User: This nanobody is designed against a TlpA family protein disulfide reductase from Sphingobacteriaceae. How does it sit?

Target: MKKYLLIVALAISSLVATAQTEPRASTLTKIGDSAPDFTFNIDKDKTASLKDYRSKIVLLNFWATWCPPCREEFPHVQKQIWEKFKNNPKFALFAFAREEGWDKVLPFKESNKYTFAMLPDEGRKIFKLFATQDIPRNIVLDENGKILYQSVGYSDKEFAELVTLLESKLSAK

Starting nanobody: QVQLVESGGALVQPGGSLRLSCAASGFISNIIMMRWYRQAPGKEREWVAGMVVAVNKASYEDSVKGRFTISRDDARNTVYLQMNSLKPEDTAVYYCNVISEGQYWGQGTQVTVSS

Co-folded model of the target and the binder:
């Protein structure tokens, strides 16, 4: 593969660097915009709408049972976010399992003893509104449904920034 | 249209110091977060330091904690990154990031640590 492969390789190198360093490559939403609205199954027999959670700070998380960095993140979500804020009426957390149903989500939740809402997103119906690929993702919505924060991937220290942001929004007087 | 402009990147020897600056070309209201990222050749852009403005709390990646300090000057609407005890592995393009009503990125400033 001649000159075109070399040119493509150089372009691929540039695109790879840009794609790896710009969260917006796979991210469809922008900080500052209103989040897309959607309905979801909050329980097997019950649906809810994201718009019903206006007036709250909402953390949306996207994951899958197969995702190693998602699994690394979840003990910290449980301990540093959910256990801290679960009784705060101004906070809601929804973790949507990309392309997985209740048959995958519930055994995972139960075996790991997580107590926050871990919910199906079969067919990427919700995920596709926010991104084309790459998990885990965290998206924080303000009281008006506007995106304050979004991230791709997991890092212990960047996760601490997310926790600090939530503390500032939920503990401020 | 407001732009962020980083400055202060340079070639320095190991153990040296630099101070990066990030200035906005105009007013940015209701700043929520100020961050610094860096990107070495062939690597993903990585978070280095951040500040949640409402509580004036800074956080740092482990590899830079104790050596780097993020700060701001409200009067000048400027974000700083003081970098001390620089190492070759700190070589990267450094990007300023500000979150307010939306998100702002600077163009980056090159830091090279080499003997």
């Amino acid at each position: 593969m001649k000159k075109y492969l070399l040119i493509v390789a150089l372009a691929i190198s540039s695109l790879v660097a840009t794609a790896q360093t710009e969260p917006r490559a796979s991210t469809l939403t922008k900080i500052g915009d209103s989040a897309p609205d959607f309905t979801f199954n909050i329980d097997k027999d019950k649906t809810a709408s994201l718009k019903d959670y206006r007036s709250k700070i909402v953390l949306l998380n996207f994951w899958a049972t197969w995702c190693p960095p998602c699994r690394e993140e979840f003990p910290h979500v449980q301990k540093q976010i959910w256990e801290k804020f679960k009784n705060n009426p101004k906070f809601a957390l929804f973790a949507f399992a990309r392309e997985e149903g209740w048959d995958k989500v519930l055994p995972f939740k139960e075996s790991n003893k997580y107590t926050f809402a871990m919910l199906p997103d079969e067919g990427r119906k919700i995920f596709k509104l926010f991104a084309t690929q790459d998990i885990p993702r965290n998206i924080v919505l303000d009281e008006n449904g506007k995106i304050l924060y979004q991230s791709v991937g997991y890092s212990d220290k960047e996760f601490a920034e997310l926790v600090t942001l939530l503390e500032s929004k939920l503990s401020a007087k | 249209q407001v732009q962020l402009v980083e400055s202060g990147g340079a070639l320095v020897q190991p153990g040296g110091s630099l101070r990066l600056s990030c200035a906005a070309s105009g007013f940015i209201s209701n700043i929520i977060m100020m961050r610094w990222y860096r990107q070495a050749p062939g690597k993903e852009r990585e978070w280095v330091a951040g500040m949640v403005v409402a509580v004036n709390k800074a956080s740092y990646e482990d590899s830079v904690k104790g050596r780097f300090t993020i700060s701001r000057d409200d009067a000048r609407n400027t974000v700083y990154l003081q970098m001390n005890s620089l190492k070759p592995e700190d070589t990267a393009v450094y990007y300023c990031n500000v979150i307010s009503e939306g998100q702002y990125w600077g163009q980056g400033t090159q830091v090279t640590v080499s003997s």

Model: It lies along a target helix. Every structure and binding effect here is computed, not measured. Numbering is sequential along each chain, not by an antibody scheme.

The binder's Met33, Arg35 and Trp47 surround the target's Glu161, with Arg35 forming a salt bridge and Trp47 a hydrogen bond. In CDR2, Val52 and Lys57 rest on the target's Thr164, and Val55 on its Ser168. Framework Asp62 pairs with the target's Lys157, while CDR3's Ile99 and Gln103 meet the target's loop residue Ile31.

User: Each round edits the incumbent, the best binder so far. Weaker or stronger with R35K, G50F and G102Y?

Model: Much weaker, by prediction, with no reliable pose. Lysine keeps Arg35's charge but may lack its reach to the target's Glu161. Both glycines lay close to the target, so rings could also crowd the interface.

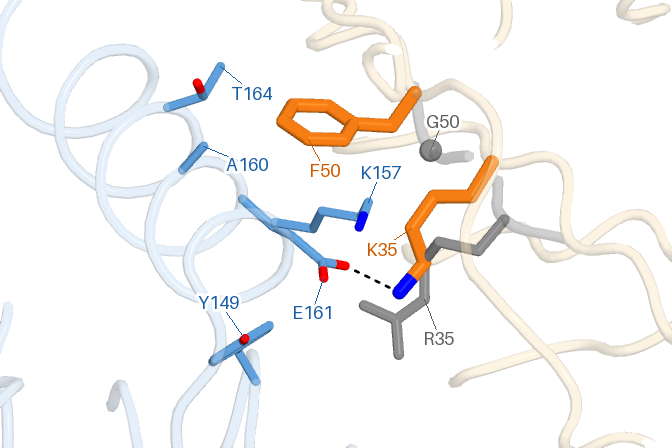
G50F and R35K near target Glu161 and Thr164, with old side chains gray, new ones orange and target residues blue. Dashes in these pictures mark polar contacts in a single prediction; the discussion ignores those that don't recur across predictions.

User: Would the R35H, G102F variant bind better or worse than the incumbent?

Model: Far worse, the prediction says, and its placement is uncertain. Histidine is short and mostly neutral, a poor substitute in a salt bridge, though Phe102 may share the blame.

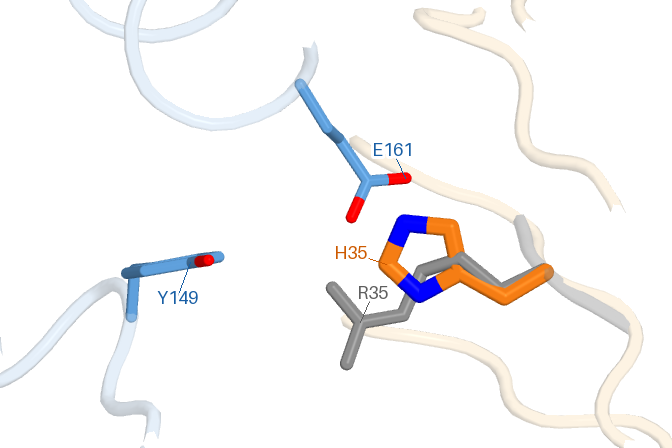
R35H overlaid on the earlier pose, near target Tyr149 and Glu161.

User: What happens to binding with I32F and V55A?

Model: Predicted binding deteriorates, and no dependable pose emerges. Ile32 only grazed the target's Leu148 and Leu165, where a ring may fit badly. Alanine offers the target's Ser168 less surface than valine.

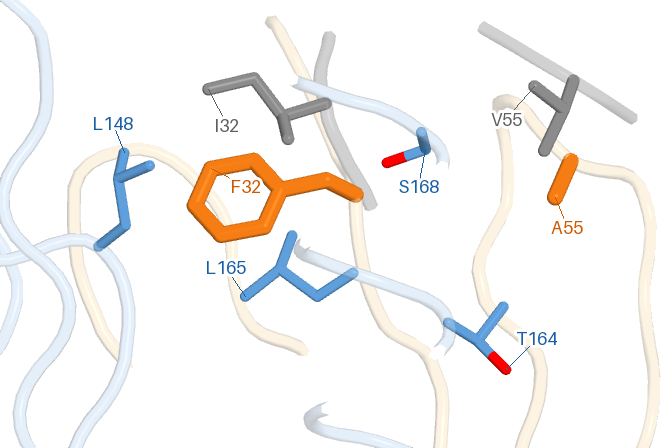
I32F and V55A near target Leu148, Leu165 and Ser168.

User: Does the R35F, G50E, K57R variant bind less well?

Model: Yes, it is predicted to, with no settled pose. Removing Arg35's charge and adding an acid near the target's Glu161 could turn attraction into repulsion. Arg57's effect cannot be separated.

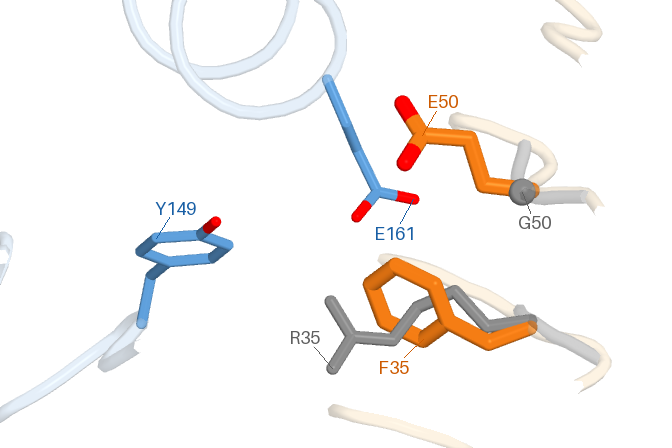
R35F and G50E overlaid on the earlier pose, near target Tyr149 and Glu161.

User: Weaker or stronger with A54E, V55L and Q103E?

Model: Stronger, as predicted, so this becomes the incumbent. The pose shifts. Glu54 meets the target's Ser168, where alanine made no steady contact, and the longer Leu55 reaches its Glu167 as well as Ser168. Glu103 stays on the target's Ile31. Wider coverage of the helix may help, but no edit is isolated.

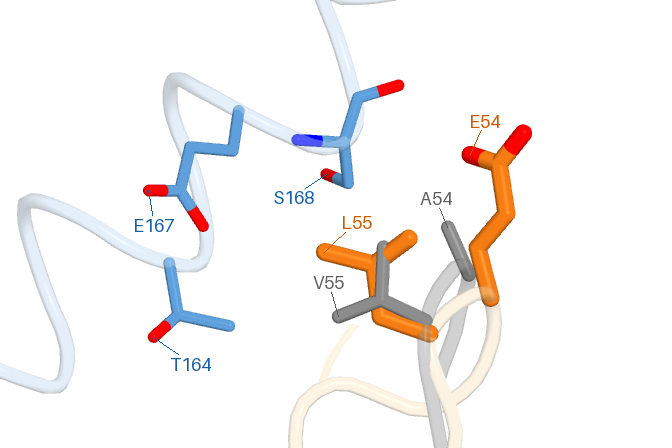
V55L and A54E near target Glu167 and Ser168, with the old binder overlaid on the new pose.

User: Would I32A, G50L and K57A bind better or worse?

Model: Far worse in the prediction, without a trustworthy pose. The alanines trim side chains that met the target's Leu148 and Thr164, while Leu50 adds bulk near its Glu161. Any of these might hurt.

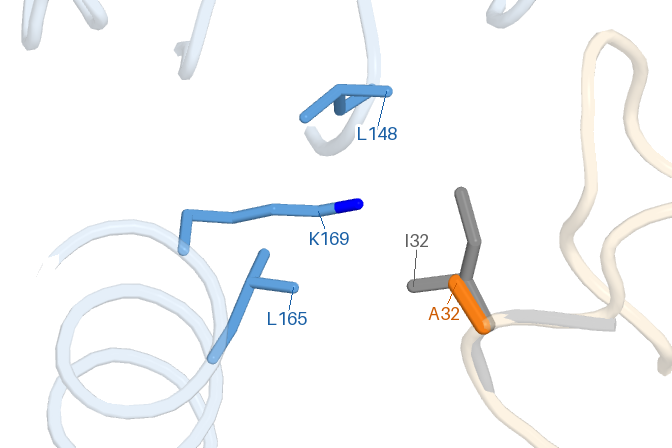
I32A overlaid on the earlier pose, near target Leu148, Leu165 and Lys169.

User: What happens with R35V, L55F and G102A?

Model: Predicted binding falls sharply, and the placement is unresolved. Valine cannot form Arg35's salt bridge with the target's Glu161, a plausible cause, though the other edits may contribute.

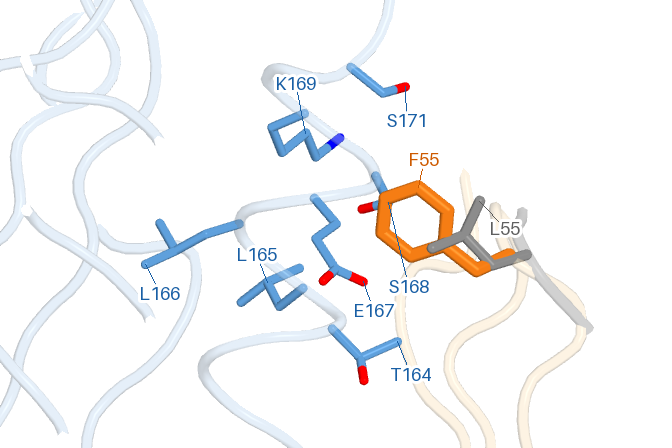
L55F overlaid on the earlier pose, near target Thr164, Glu167 and Ser168.

User: Does the L55F, S59G, G102S variant bind less well?

Model: No, it is predicted to bind about as well, and the incumbent stays. Phe55 adds the target's Thr164 to leucine's contacts, and Trp47 gains its Glu158. However, Val52 loses the target's Leu165, and Asp62 nears its like-charged Asp156. Gly59 gives up a faint touch on the target's Lys157, while Ser102 still brushes its Ile31. Gains and losses may cancel.

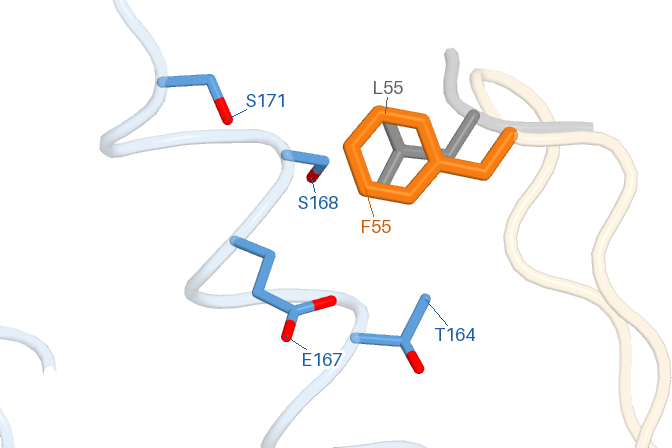
L55F near target Thr164, Glu167 and Ser168.

User: Weaker or stronger with R35H and L55F?

Model: Much weaker, by prediction, with no credible pose. Since Phe55 is tolerated in the previous round, suspicion falls on losing Arg35's salt bridge.

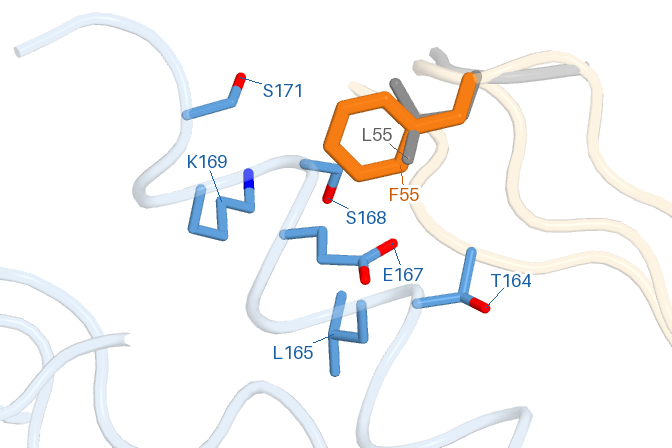
L55F overlaid on the earlier pose, near target Thr164, Glu167 and Ser168.

User: Would V52T, K57N and E101R bind better or worse?

Model: Far worse, as modelled, with no reliable placement. Threonine puts a hydroxyl where Val52 met the target's Thr164 and Leu165, and asparagine shortens Lys57's reach to Thr164. Either could loosen packing, and the charge reversal near the target's Gly32 may also matter.

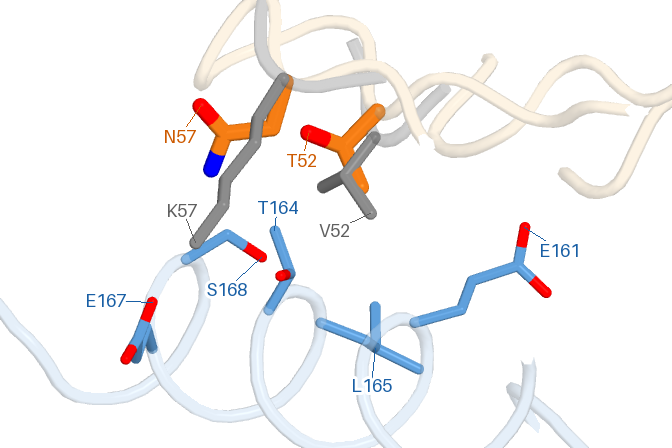
V52T and K57N overlaid on the earlier pose, near target Thr164 and Leu165.

User: What happens with K57S, S59T and I99R?

Model: Predicted binding drops steeply, leaving the pose uncertain. Arginine brings charge to Ile99's hydrophobic contact with the target's Ile31, and Ser57 may fall short of its Thr164. Ser59 had little contact to lose.

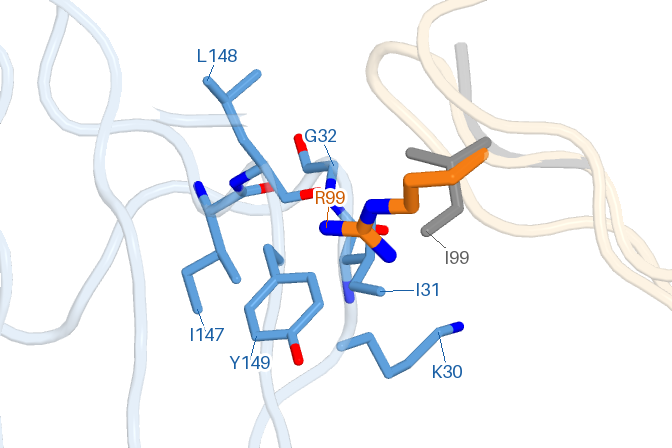
I99R overlaid on the earlier pose, near target Ile31 and Leu148.

User: Does the R35S, V52I, L55I variant bind less well?

Model: Yes, far less well in the prediction, with no firm pose. The isoleucines keep the hydrophobic character against the helix, so losing Arg35's pairing with the target's Glu161 seems the likelier cause.

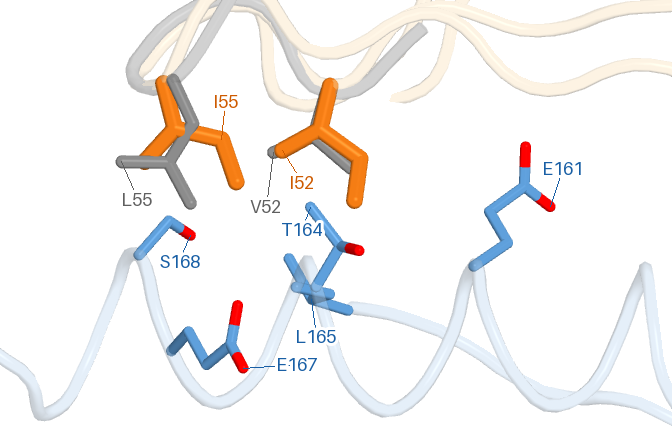
V52I and L55I overlaid on the earlier pose, near target Thr164, Leu165 and Ser168.

User: Weaker or stronger with G50K and G102W?

Model: Much weaker, by prediction, and not reliably placed. Lysine might seem suited to the target's Glu161, yet aromatic, acidic, aliphatic and basic replacements of Gly50 have all accompanied losses. Space may be tight there, or for Trp102 beside the target's Ile31 and Gly32.

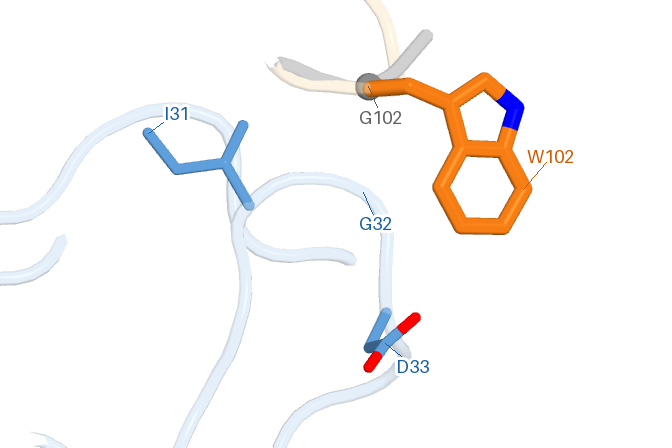
G102W overlaid on the earlier pose, near target Ile31 and Gly32.

User: Would M51D, I99Y and E101T bind better or worse?

Model: Far worse, as computed, with no convincing pose. Asp51 introduces an acid near the target's Glu161, and tyrosine may be too large for Ile99's place against its Ile31. Glu101 only skimmed the target.

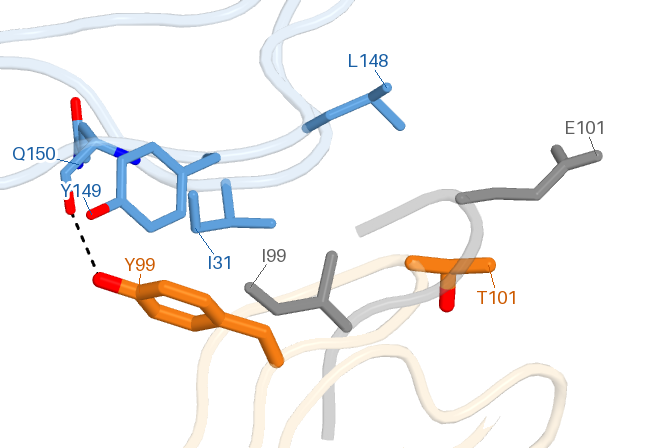
I99Y and E101T near target Ile31, Leu148 and Tyr149.

User: What happens with R35W and V52G?

Model: Predicted binding deteriorates greatly, and the pose is undetermined. Tryptophan cannot replace the charge facing the target's Glu161, and glycine removes the side chain covering its Thr164 and Leu165.

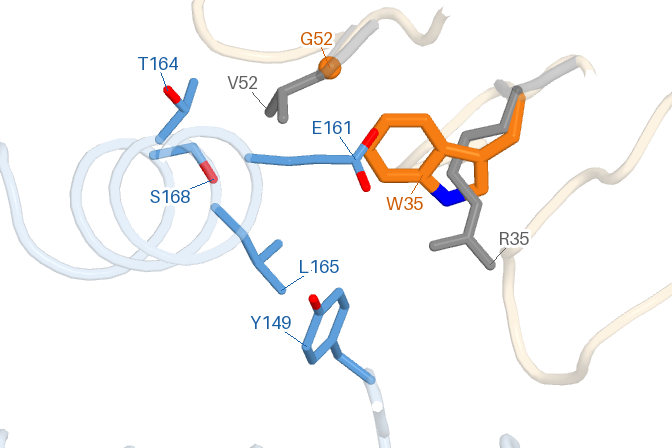
R35W and V52G overlaid on the earlier pose, near target Glu161, Thr164 and Leu165.

User: Does the E54K, S59G variant bind less well?

Model: No, it is predicted to bind better and becomes the incumbent. Lys54 keeps the contact with the target's Ser168 and adds a hydrogen bond to its backbone, which glutamate's charged side chain cannot donate. Gly59 leaves the target's Lys157, and Trp47 again gains its Glu158. Either edit could be responsible.

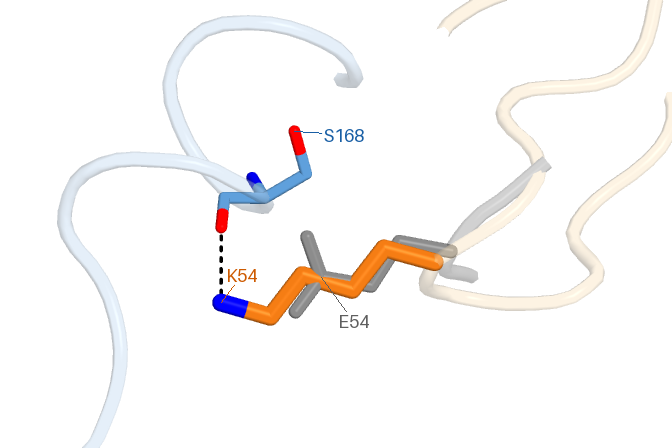
E54K beside target Ser168.

User: Weaker or stronger with I32L, M33L and K54E?

Model: Stronger, by prediction, and these edits carry forward. Leu32 settles against the target's Leu148, which isoleucine only grazed. Leu33 keeps methionine's contacts with the target's Tyr149, Glu161 and Leu165, and the binder's Tyr37 gains a hydrogen bond to Glu158. Glu54 still meets the target's Ser168 but loses the backbone bond, so that bond appears dispensable. A snugger hydrophobic fit from the leucines plausibly explains the gain.

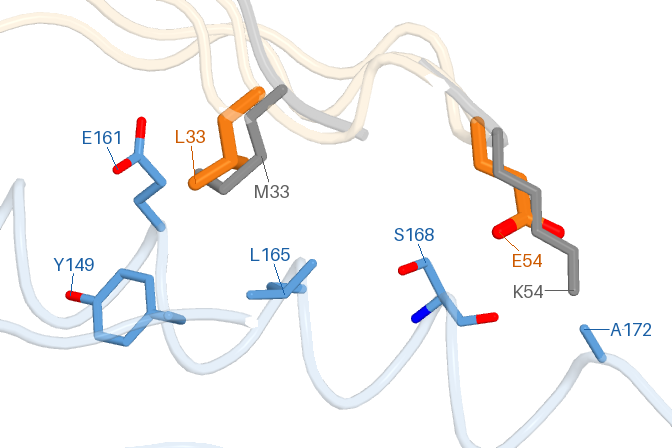
M33L and K54E near target Tyr149, Glu161, Leu165 and Ser168.

User: Which design is best overall?

Model: That last one, carrying I32L, M33L, A54E, V55L, S59G and Q103E. Its predicted binding is far better than the start's, with moderate confidence in the interface.

Final nanobody: QVQLVESGGALVQPGGSLRLSCAASGFISNILLMRWYRQAPGKEREWVAGMVVELNKAGYEDSVKGRFTISRDDARNTVYLQMNSLKPEDTAVYYCNVISEGEYWGQGTQVTVSS

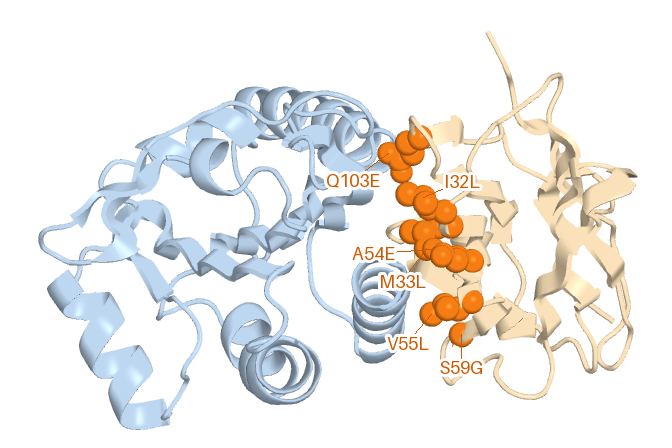
The final complex, target pale blue and binder pale orange, with side chains that differ from the start as orange spheres.

User: What does this target want from a binder?

Model: The predictions favor Arg35 and Trp47 holding the target's Glu161, flanked by Tyr37 bonding to its Glu158 and Asp62 pairing with its Lys157. They favor aliphatic side chains nearby: Leu32 on the target's Leu148, Leu33 on its Tyr149 and Leu165, Val52 on its Thr164 and Leu165, and Ile99 on its Ile31. Lys57 covers the target's Thr164, and in the final design Glu103 forms a salt bridge with its Arg24. Near the target's Ser168 there is more freedom, with binder position 54 accepting glutamate or lysine, and 55 leucine or phenylalanine.

The predictions argue against replacing Arg35, enlarging Gly50, putting rings at 102, or changing Val52, Lys57 or Ile99. Those edits always come with others, so each warning is an inference, best supported for Arg35.